# Minibinder mutants against a Chryseobacterium ABC transporter permease

Target, a Chryseobacterium ABC transporter permease (possibly a single domain): MELKEDNIINIHHFLPHREPMLMADYILELTPENVITSFVITSDNIFVQNDQFVEAGLIEHSAQTSSSILGQSFFANPESNTKVIGFITNIKKIEIFGLPKVGDKIISKASLISQYENICNIFCETFLGEQLLIRTEISLFIQELKS

Starting minibinder: GPLREAMRELLNVFARAIIEFNKKGDDELYSVAIEFYNQARQLALQDFTKDSIEELHEEFKKAMKAAEENQ

The two are predicted to dock like this:
């Protein structure tokens, strides 16, 4: 699935997170191994301090972006009303190069590195325009949430 | 509110520890910081309390002290 306006998906369809802990807005691209998300930093966001989105916010945004790769197989299953959550088992690398401010729109690109059963390793980078803000390598345990 | 602010502060304390120990190349302390950030993140998805925040912070301090003594 490529980046087109008619393919934009609200991320809350893939994740169980809700306000105030929802740290991503839309999925702009979704393939079996890749996802691109967008997020606008608002003044009422829990991780905003002095108009700046703090380090923990970028880390949580990265984790939620990475987790959204996992939900696509369940989203495509018409017989299931199951949501998927990725529990963080490890964050292997975190490199932060800058923090966005209120009003900024950040774009994150996550790639599936490997998957063994319910454990996934995912590489994620977040950008403000061309500026790299954070790079992560996250290990997730995938669990079904049944209603 | 004050409870959400306490959770934000806890999460950011652990996140900044990850960044610091990554820069210093201190692999054991880095590992502890990542583990505790992961625990705080999971706690934040639940009905957390001031007591649960304080308990996790105290466990972090103990784990950091133990890791420093092994260096």
């Amino acid at each position: 699935m490529e980046l087109k306006e008619d393919n934009i998906i609200n991320i809350h369809h893939f994740l169980p997170h809700r306000e105030p802990m929802l740290m991503a807005d839309y999925i702009l691209e979704l393939t079996p191994e890749n996802v691109i998300t967008s997020f606008v930093i608002t003044s009422d966001n829990i991780f905003v301090q002095n108009d700046q989105f703090v380090e923990a916010g970028l880390i949580e945004h990265s984790a939620q972006t990475s987790s959204s790769i996992l939900g696509q197989s369940f989203f495509a299953n018409p017989e299931s009303n199951t949501k998927v959550i990725g529990f963080i088992t490890n964050i292997k690398k975190i490199e932060i190069f800058g923090l966005p401010k209120v009003g900024d729109k950040i774009i994150s690109k996550a790639s599936l590195i490997s998957q063994y059963e319910n454990i996934c390793n995912i590489f994620c980078e977040t950008f403000l325009g061309e500026q790299l803000l954070i790079r992560t390598e996250i290990s997730l345990f995938i669990q079904e949430l049944k209603s | 509110g004050p409870l959400r602010e306490a959770m934000r502060e806890l999460l950011n304390v652990f996140a900044r520890a990850i960044i610091e120990f990554n820069k210093k190349g201190d692999d054991e302390l880095y590992s502890v910081a990542i583990e505790f950030y992961n625990q705080a993140r999971q706690l934040a998805l639940q009905d957390f309390t001031k007591d649960s925040i304080e308990e996790l912070h105290e466990e972090f301090k103990k784990a950091m002290k133990a890791a420093e003594e092994n260096q």

All structures and shifts in binding described here were computed, and none was checked by experiment.

## Leu11Lys and Ile19Leu

On the binder's first helix, Leu11 lay against target Phe47, and Ile19 against target Glu55 and Ile96. With both changes in place, the target was predicted to be engaged about as well as by the parent (the best design so far, here the starting one). Lys11 kept Phe47 and added a salt bridge to target Glu60, while Leu19 also reached target Ile59 and Ile94. The extra contacts brought no evident gain, and the parent stayed.

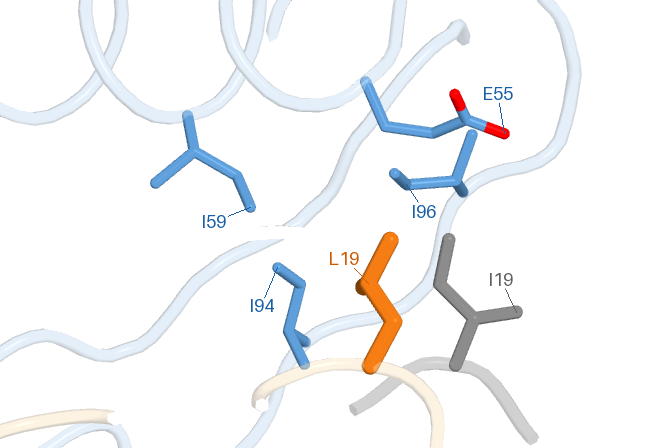
Ile19Leu with target Glu55, Ile59, Ile94 and Ile96; close-ups show old side chains in gray, new ones in orange and target residues in blue. Only one of the repeated predictions is pictured each time, with dashes for its possible hydrogen bonds; some don't hold up in repeat predictions, and the text doesn't count them.

## Ile19Val, Tyr37Arg and Arg41Tyr

Binder Ile19 touched target Glu55 and Ile96. On the second helix, Tyr37 met target Ile59, and Arg41 lay against target Ile88 and formed a salt bridge with Glu60. Carrying these changes, the binder was predicted to attach less firmly. It could not be placed reliably, so the lost salt bridge is only one possible cause.

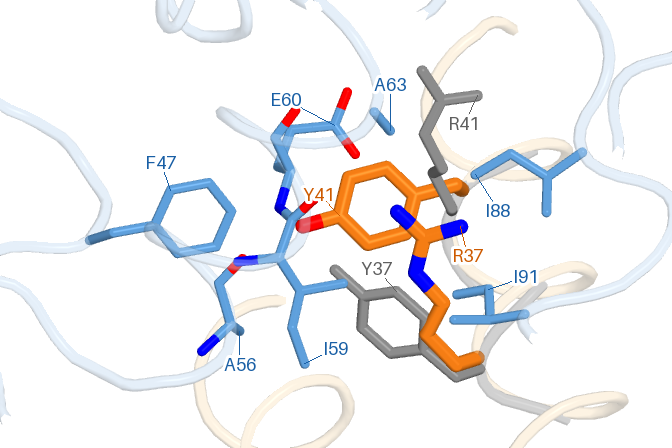
Arg41Tyr and Tyr37Arg, laid onto the parent's pose, near target Ile59, Glu60 and Ile88.

## Ile34Val and Leu45Ser

In the second helix, Ile34 touched target Ile91 and Leu45 touched target His17. This mutant's computed binding was about as strong as the parent's. Val34 met target Ile88 instead, and Ser45 only grazed the target, suggesting that neither larger side chain was essential.

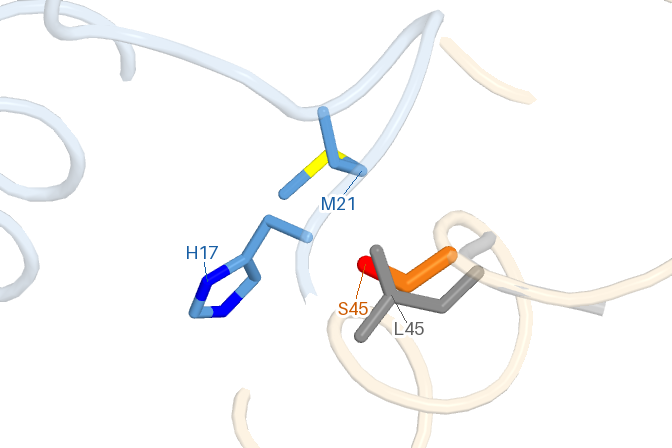
Leu45Ser near target His17 and Met21, with the old binder laid onto the new pose.

## Arg4Lys, Asn12Gln and Asn22Asp

Along the first helix, Arg4 rested on target Pro20 and Ile46, Asn12 grazed target Val54 and Ala56, and Asn22 grazed target Ile94. Bearing these changes, the binder was predicted to bind far more strongly, and it became the parent.

Lys4 kept only Ile46. The longer Gln12 reached Val54 and hydrogen-bonded to target Glu55 and the Ala56 backbone. Asp22 met target Lys92 and bonded to the backbone of Lys93 and Ile94. Exposed backbone groups make good partners for polar side chains, which may explain the gain, though no change was isolated.

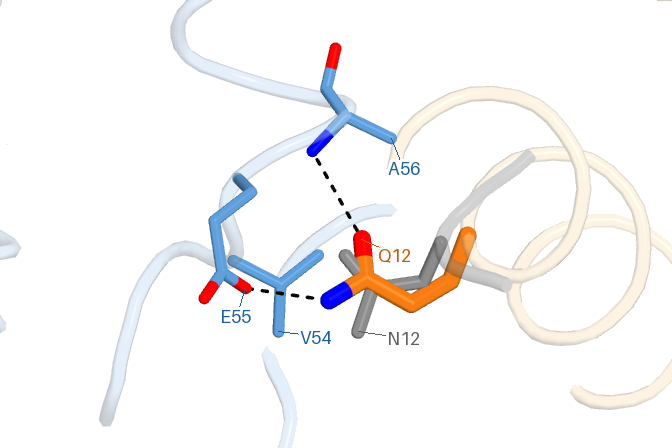
Asn12Gln with target Val54, Glu55 and Ala56.

## Ile19Val, Tyr30Phe and Arg41Glu

Binder Ile19 touched target Glu55, Ile59 and Ile94, and Tyr30 hydrogen-bonded to the target's Ile91 backbone. Arg41 paired with target Glu60 and bonded to His17 and the Gly86 backbone. Set against the parent, the mutant was a far weaker binder in the prediction. Val19 kept only Ile94, Phe30 lost the hydrogen bond, and Glu41 put a negative charge beside Glu60. Repulsion probably contributed, along with the other losses.

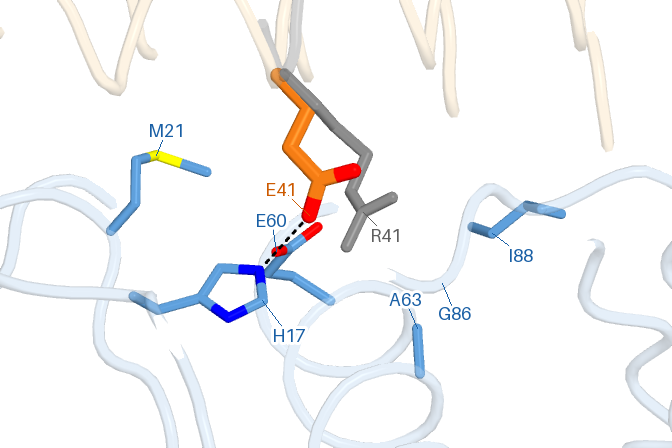
Arg41Glu with target His17, Glu60, Gly86 and Ile88.

## Asp22Tyr

Binder Asp22 hydrogen-bonded to the backbone of target Lys93 and Ile94. What this change did was sharply reduce predicted binding. No reliable complex emerged, but a bulky ring presumably could not reproduce the bonds a short carboxylate made to this strand.

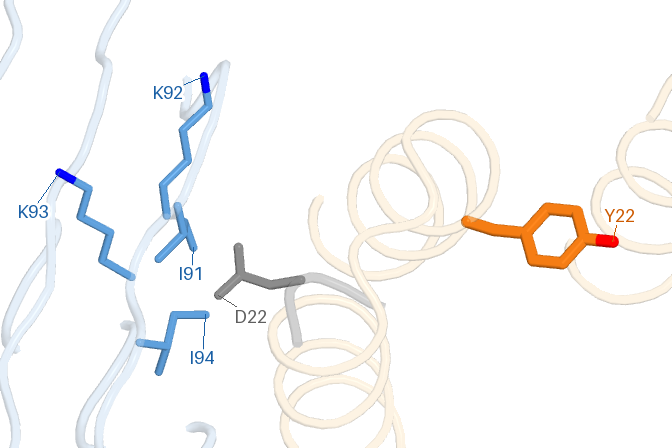
Asp22Tyr, laid onto the parent's pose, beside target Lys92, Lys93 and Ile94.

## Arg16Glu

Arg16, on the binder's first helix, formed a salt bridge with target Glu55. With the charge reversed, the target was engaged about as well as by the parent in the model. Glu16 sat near the like-charged Glu55 at no apparent cost, perhaps because water screened the pair.

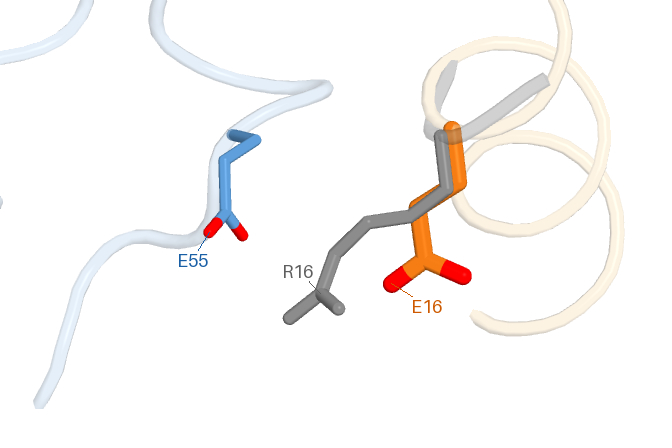
Arg16Glu beside target Glu55.

## Gln12Met

Binder Gln12 touched target Val54 and hydrogen-bonded to Glu55 and the Ala56 backbone. Carrying methionine, the binder was expected to attach far less firmly. Met12 kept Val54 but lost the hydrogen bonds. Since the side chains are similar in size, the amide appears to be what mattered.

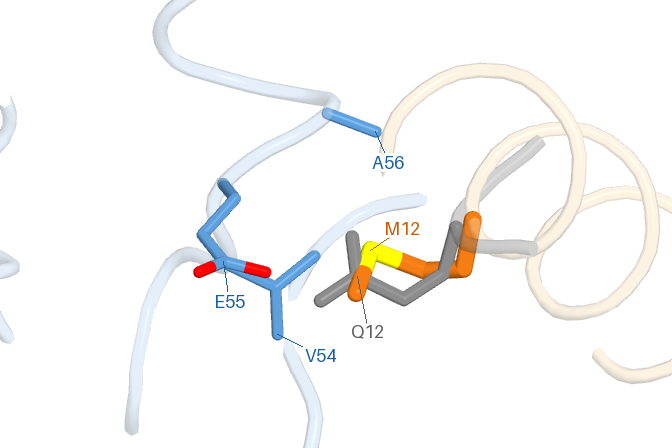
Gln12Met with target Val54, Glu55 and Ala56.

## Tyr37Phe

Binder Tyr37 lay against target Ile59 and Ile88 and hydrogen-bonded to Glu60. The mutant's modelled binding was stronger than the parent's, and it became the new parent. Phe37 kept both isoleucines, and binder Ile34 also reached Ile88. The hydroxyl's bond may not have repaid the cost of placing a polar group in this hydrophobic patch.

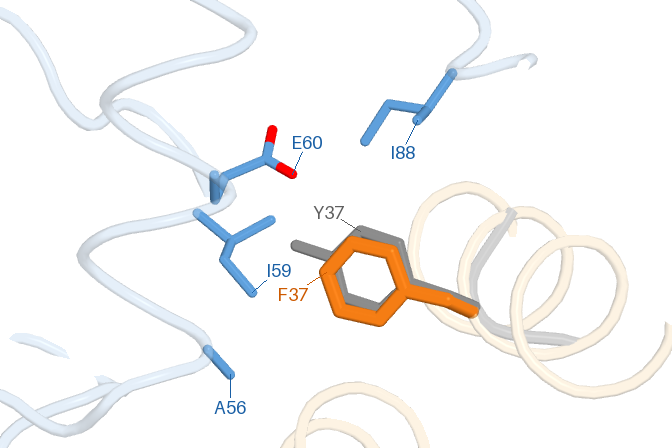
Tyr37Phe with target Ala56, Ile59, Glu60 and Ile88.

## Arg8Tyr and Ala44Ser

Binder Arg8 stretched across target Ile46, Phe47, Gln49 and Val54 and bonded to the Val48 backbone, while Ala44 touched target Met21. Bearing both changes, the binder bound far less strongly in the prediction. Tyr8 kept only Ile46 and Phe47, and Ser44 made no stable contact. A rigid ring may follow this loop poorly and a hydroxyl may suit methionine poorly; either could be responsible.

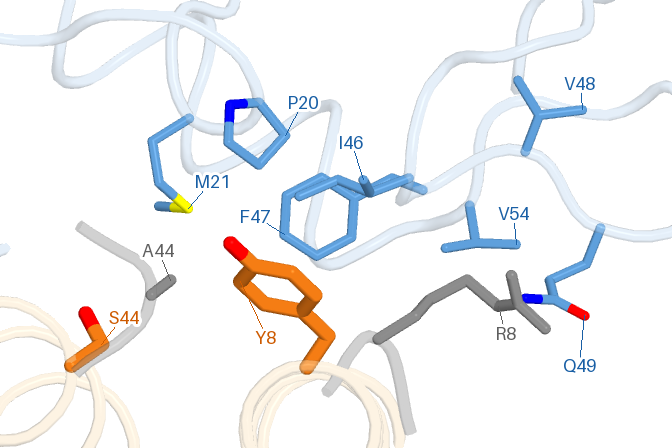
Arg8Tyr and Ala44Ser with target Met21, Ile46, Phe47, Val48, Gln49 and Val54.

## Gln12Arg and Arg41His

Binder Gln12 bonded to target Glu55 and Ala56, and Arg41 to target Glu60 and Gly86. Compared with the parent, this mutant was a far weaker predicted binder. Its placement was uncertain, but arginine lacks glutamine's acceptor oxygen, and histidine is shorter than arginine and mostly uncharged, so both sites may have suffered.

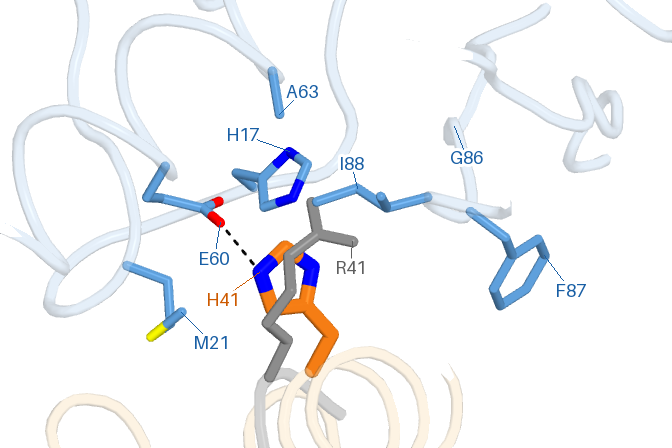
Arg41His with target Glu60, Gly86 and Ile88.

## Arg16Lys

Binder Arg16 paired with target Glu55. The change left predicted binding essentially as it was. Lys16 hardly reached Glu55, again suggesting that this salt bridge was dispensable.

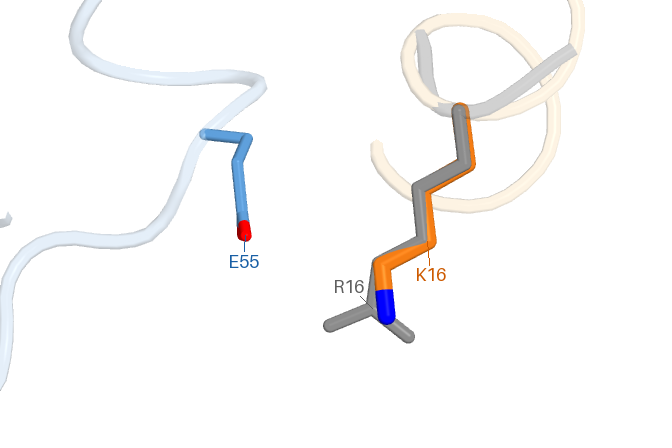
Arg16Lys beside target Glu55.

## Leu11Phe

Binder Leu11 lay against target Met21 and Phe47. With phenylalanine in place, the target was predicted to be engaged about as well as by the parent. Phe11 touched the same residues, so the ring apparently fitted without adding anything.

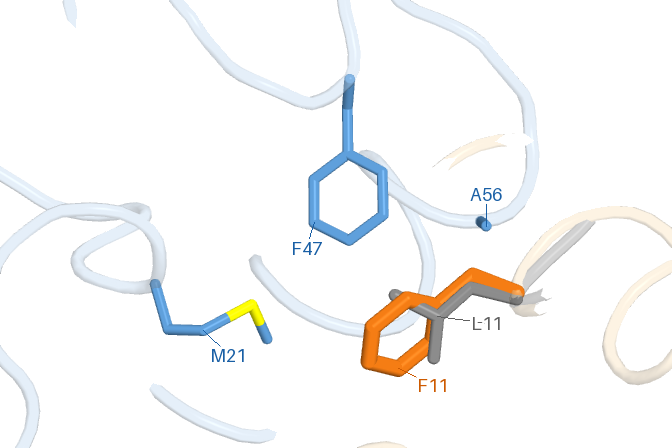
Leu11Phe with target Met21, Phe47 and Ala56.

## Glu9Trp and Arg41Phe

Binder Glu9 hydrogen-bonded to target Gln49, and Arg41 to target Glu60 and the Gly86 backbone. Carrying both aromatic residues, the binder was computed to attach far less firmly. Its position shifted, Trp9 found no lasting partner, and Phe41 lay against target His17, Met21 and Glu60 without polar bonds. Every mutant lacking Arg41 fell behind, which points to that residue, although each carried other changes.

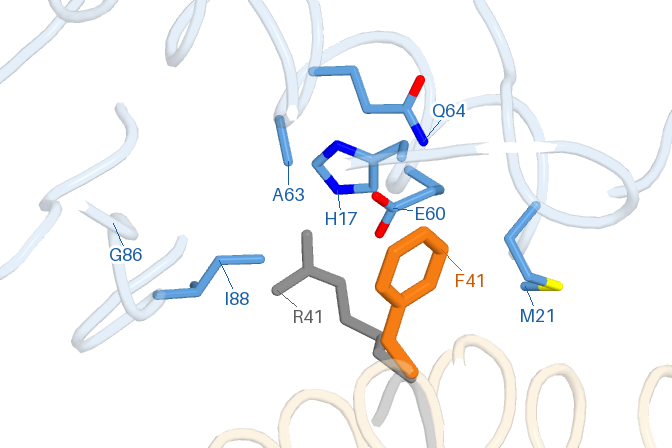
Arg41Phe with target His17, Met21 and Glu60.

## Leu45Ser

Binder Leu45 touched target Met21 in this parent. The mutant's predicted binding was about as strong as the parent's. Ser45 only brushed Met21, so position 45 seemed to contribute little.

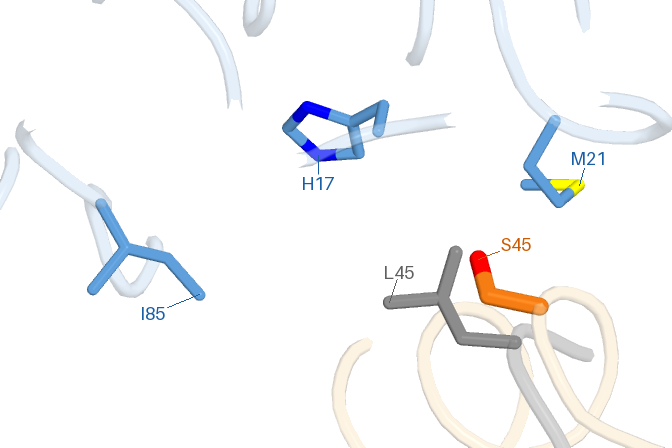
Leu45Ser near target His17, Met21 and Ile85.

## Leu11Phe, Arg16Asp and Glu55Lys

Binder Leu11 touched target Met21 and Phe47, and Arg16 paired with target Glu55. The binder's own Glu55, on its third helix, had no regular target contact. Bearing these changes, the binder bound with about unchanged strength in the model. Phe11 kept its partners, Asp16 sat near target Glu55, and Lys55 stayed out of the interface, consistent with tolerant positions.

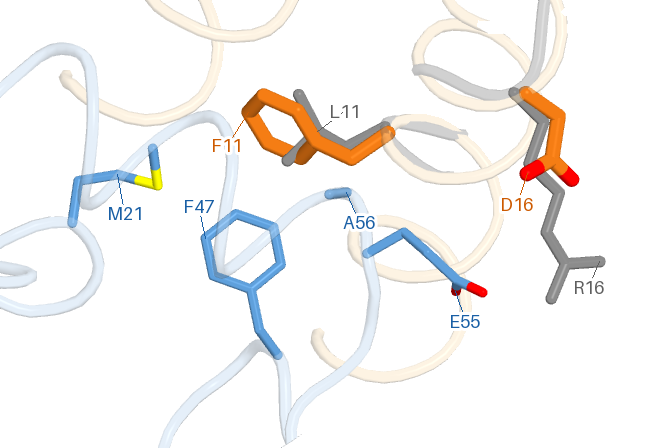
Leu11Phe and Arg16Asp with target Met21, Phe47, Glu55 and Ala56.

## Arg16Asp and Tyr30Lys

Binder Arg16 paired with target Glu55, and Tyr30 hydrogen-bonded to target Asn90 and the Ile91 backbone. Set against the parent, the mutant was a stronger predicted binder and replaced it. Lys30 kept only the Ile91 bond, Asp16 lay near the like-charged Glu55, and binder Asp22 sat closer against target Lys93 and Ile94. Earlier results at position 16 hint at Lys30 as the source, but it was not tried alone, and the contacts do not clearly explain the gain.

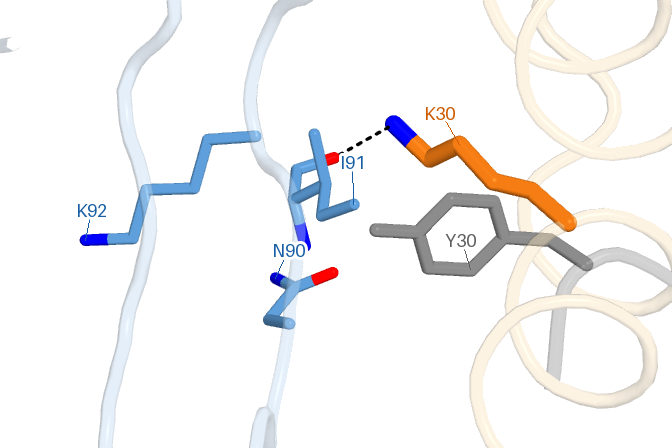
Tyr30Lys with target Asn90, Ile91 and Lys92.

## Arg8Lys and Phe37Leu

Binder Arg8 lay along target Ile46, Phe47, Gln49 and Val54, and Phe37 against target Ala56, Ile59 and Ile88. Together the changes left computed binding about as it was. Lys8 kept Ile46 and Phe47 and hydrogen-bonded to Gln49, while Leu37 only skimmed Ile59 and Ile88. Preserving each side chain's character may have been enough.

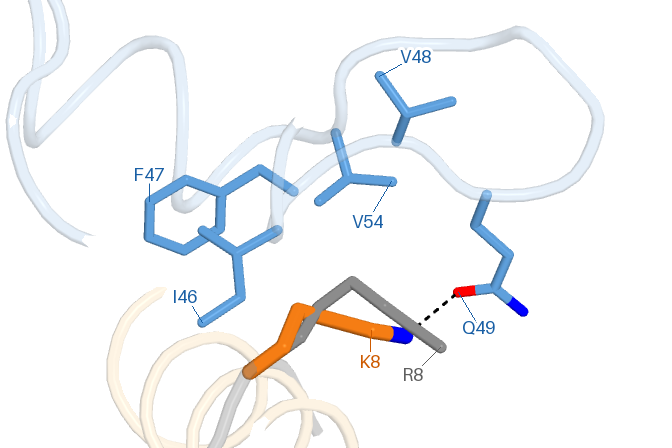
Arg8Lys with target Ile46, Phe47, Gln49 and Val54.

## Ala15Val

Binder Ala15, on the first helix, touched target Ala56. With valine in place, predicted engagement of the target roughly matched the parent's. Val15 also reached target Glu55 and Ile59, but binder Ile19 lost target Ile96, so gains and losses may have cancelled.

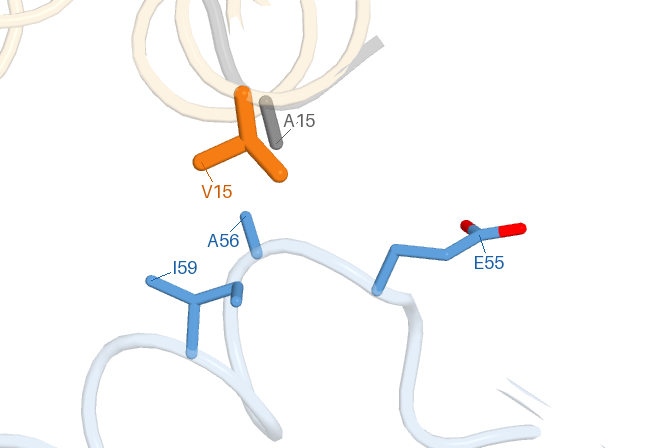
Ala15Val with target Glu55, Ala56 and Ile59.

## The final design and what the predictions favor

The best design carried Arg4Lys, Asn12Gln, Arg16Asp, Asn22Asp, Tyr30Lys and Tyr37Phe, and was predicted to bind far more strongly than the starting one, with a confidently modelled interface.

Final sequence: GPLKEAMRELLQVFADAIIEFDKKGDDELKSVAIEFFNQARQLALQDFTKDSIEELHEEFKKAMKAAEENQ

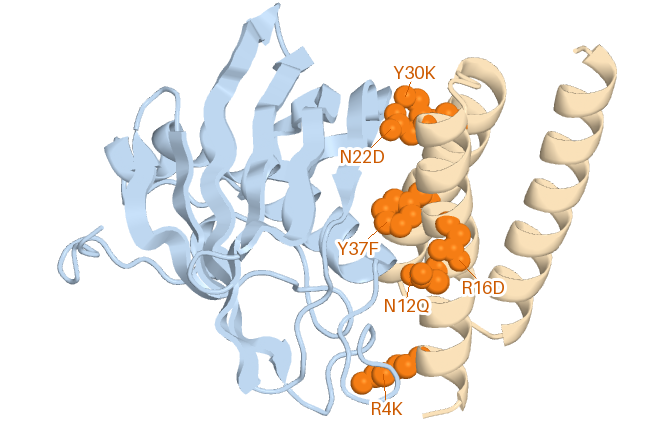
The final complex, with the target pale blue, the binder pale orange and side chains that differ from the start as orange spheres.

The predictions favor polar side chains that reach the target's backbone: binder Gln12 at target Glu55 and Ala56, Asp22 at target Lys93 and Ile94, and probably Arg41 at target Glu60 and Gly86. Binder Lys30 and Asn38 also bond to the backbone, at target Ile91 and Ile88. Around these, the predictions favor a nonpolar residue at binder position 37, against target Ile59 and Ile88, and a long, flexible basic residue at 8, along the target's Ile46 to Gln49 loop. Binder positions 11, 15, 16 and 45 tolerated the changes tried.

The predictions most clearly disfavor methionine at 12 and tyrosine at 22. With less certainty, because the changes came in groups, they also argue against replacing Arg41, shortening Ile19, placing a ring at 8 or making Ala44 polar.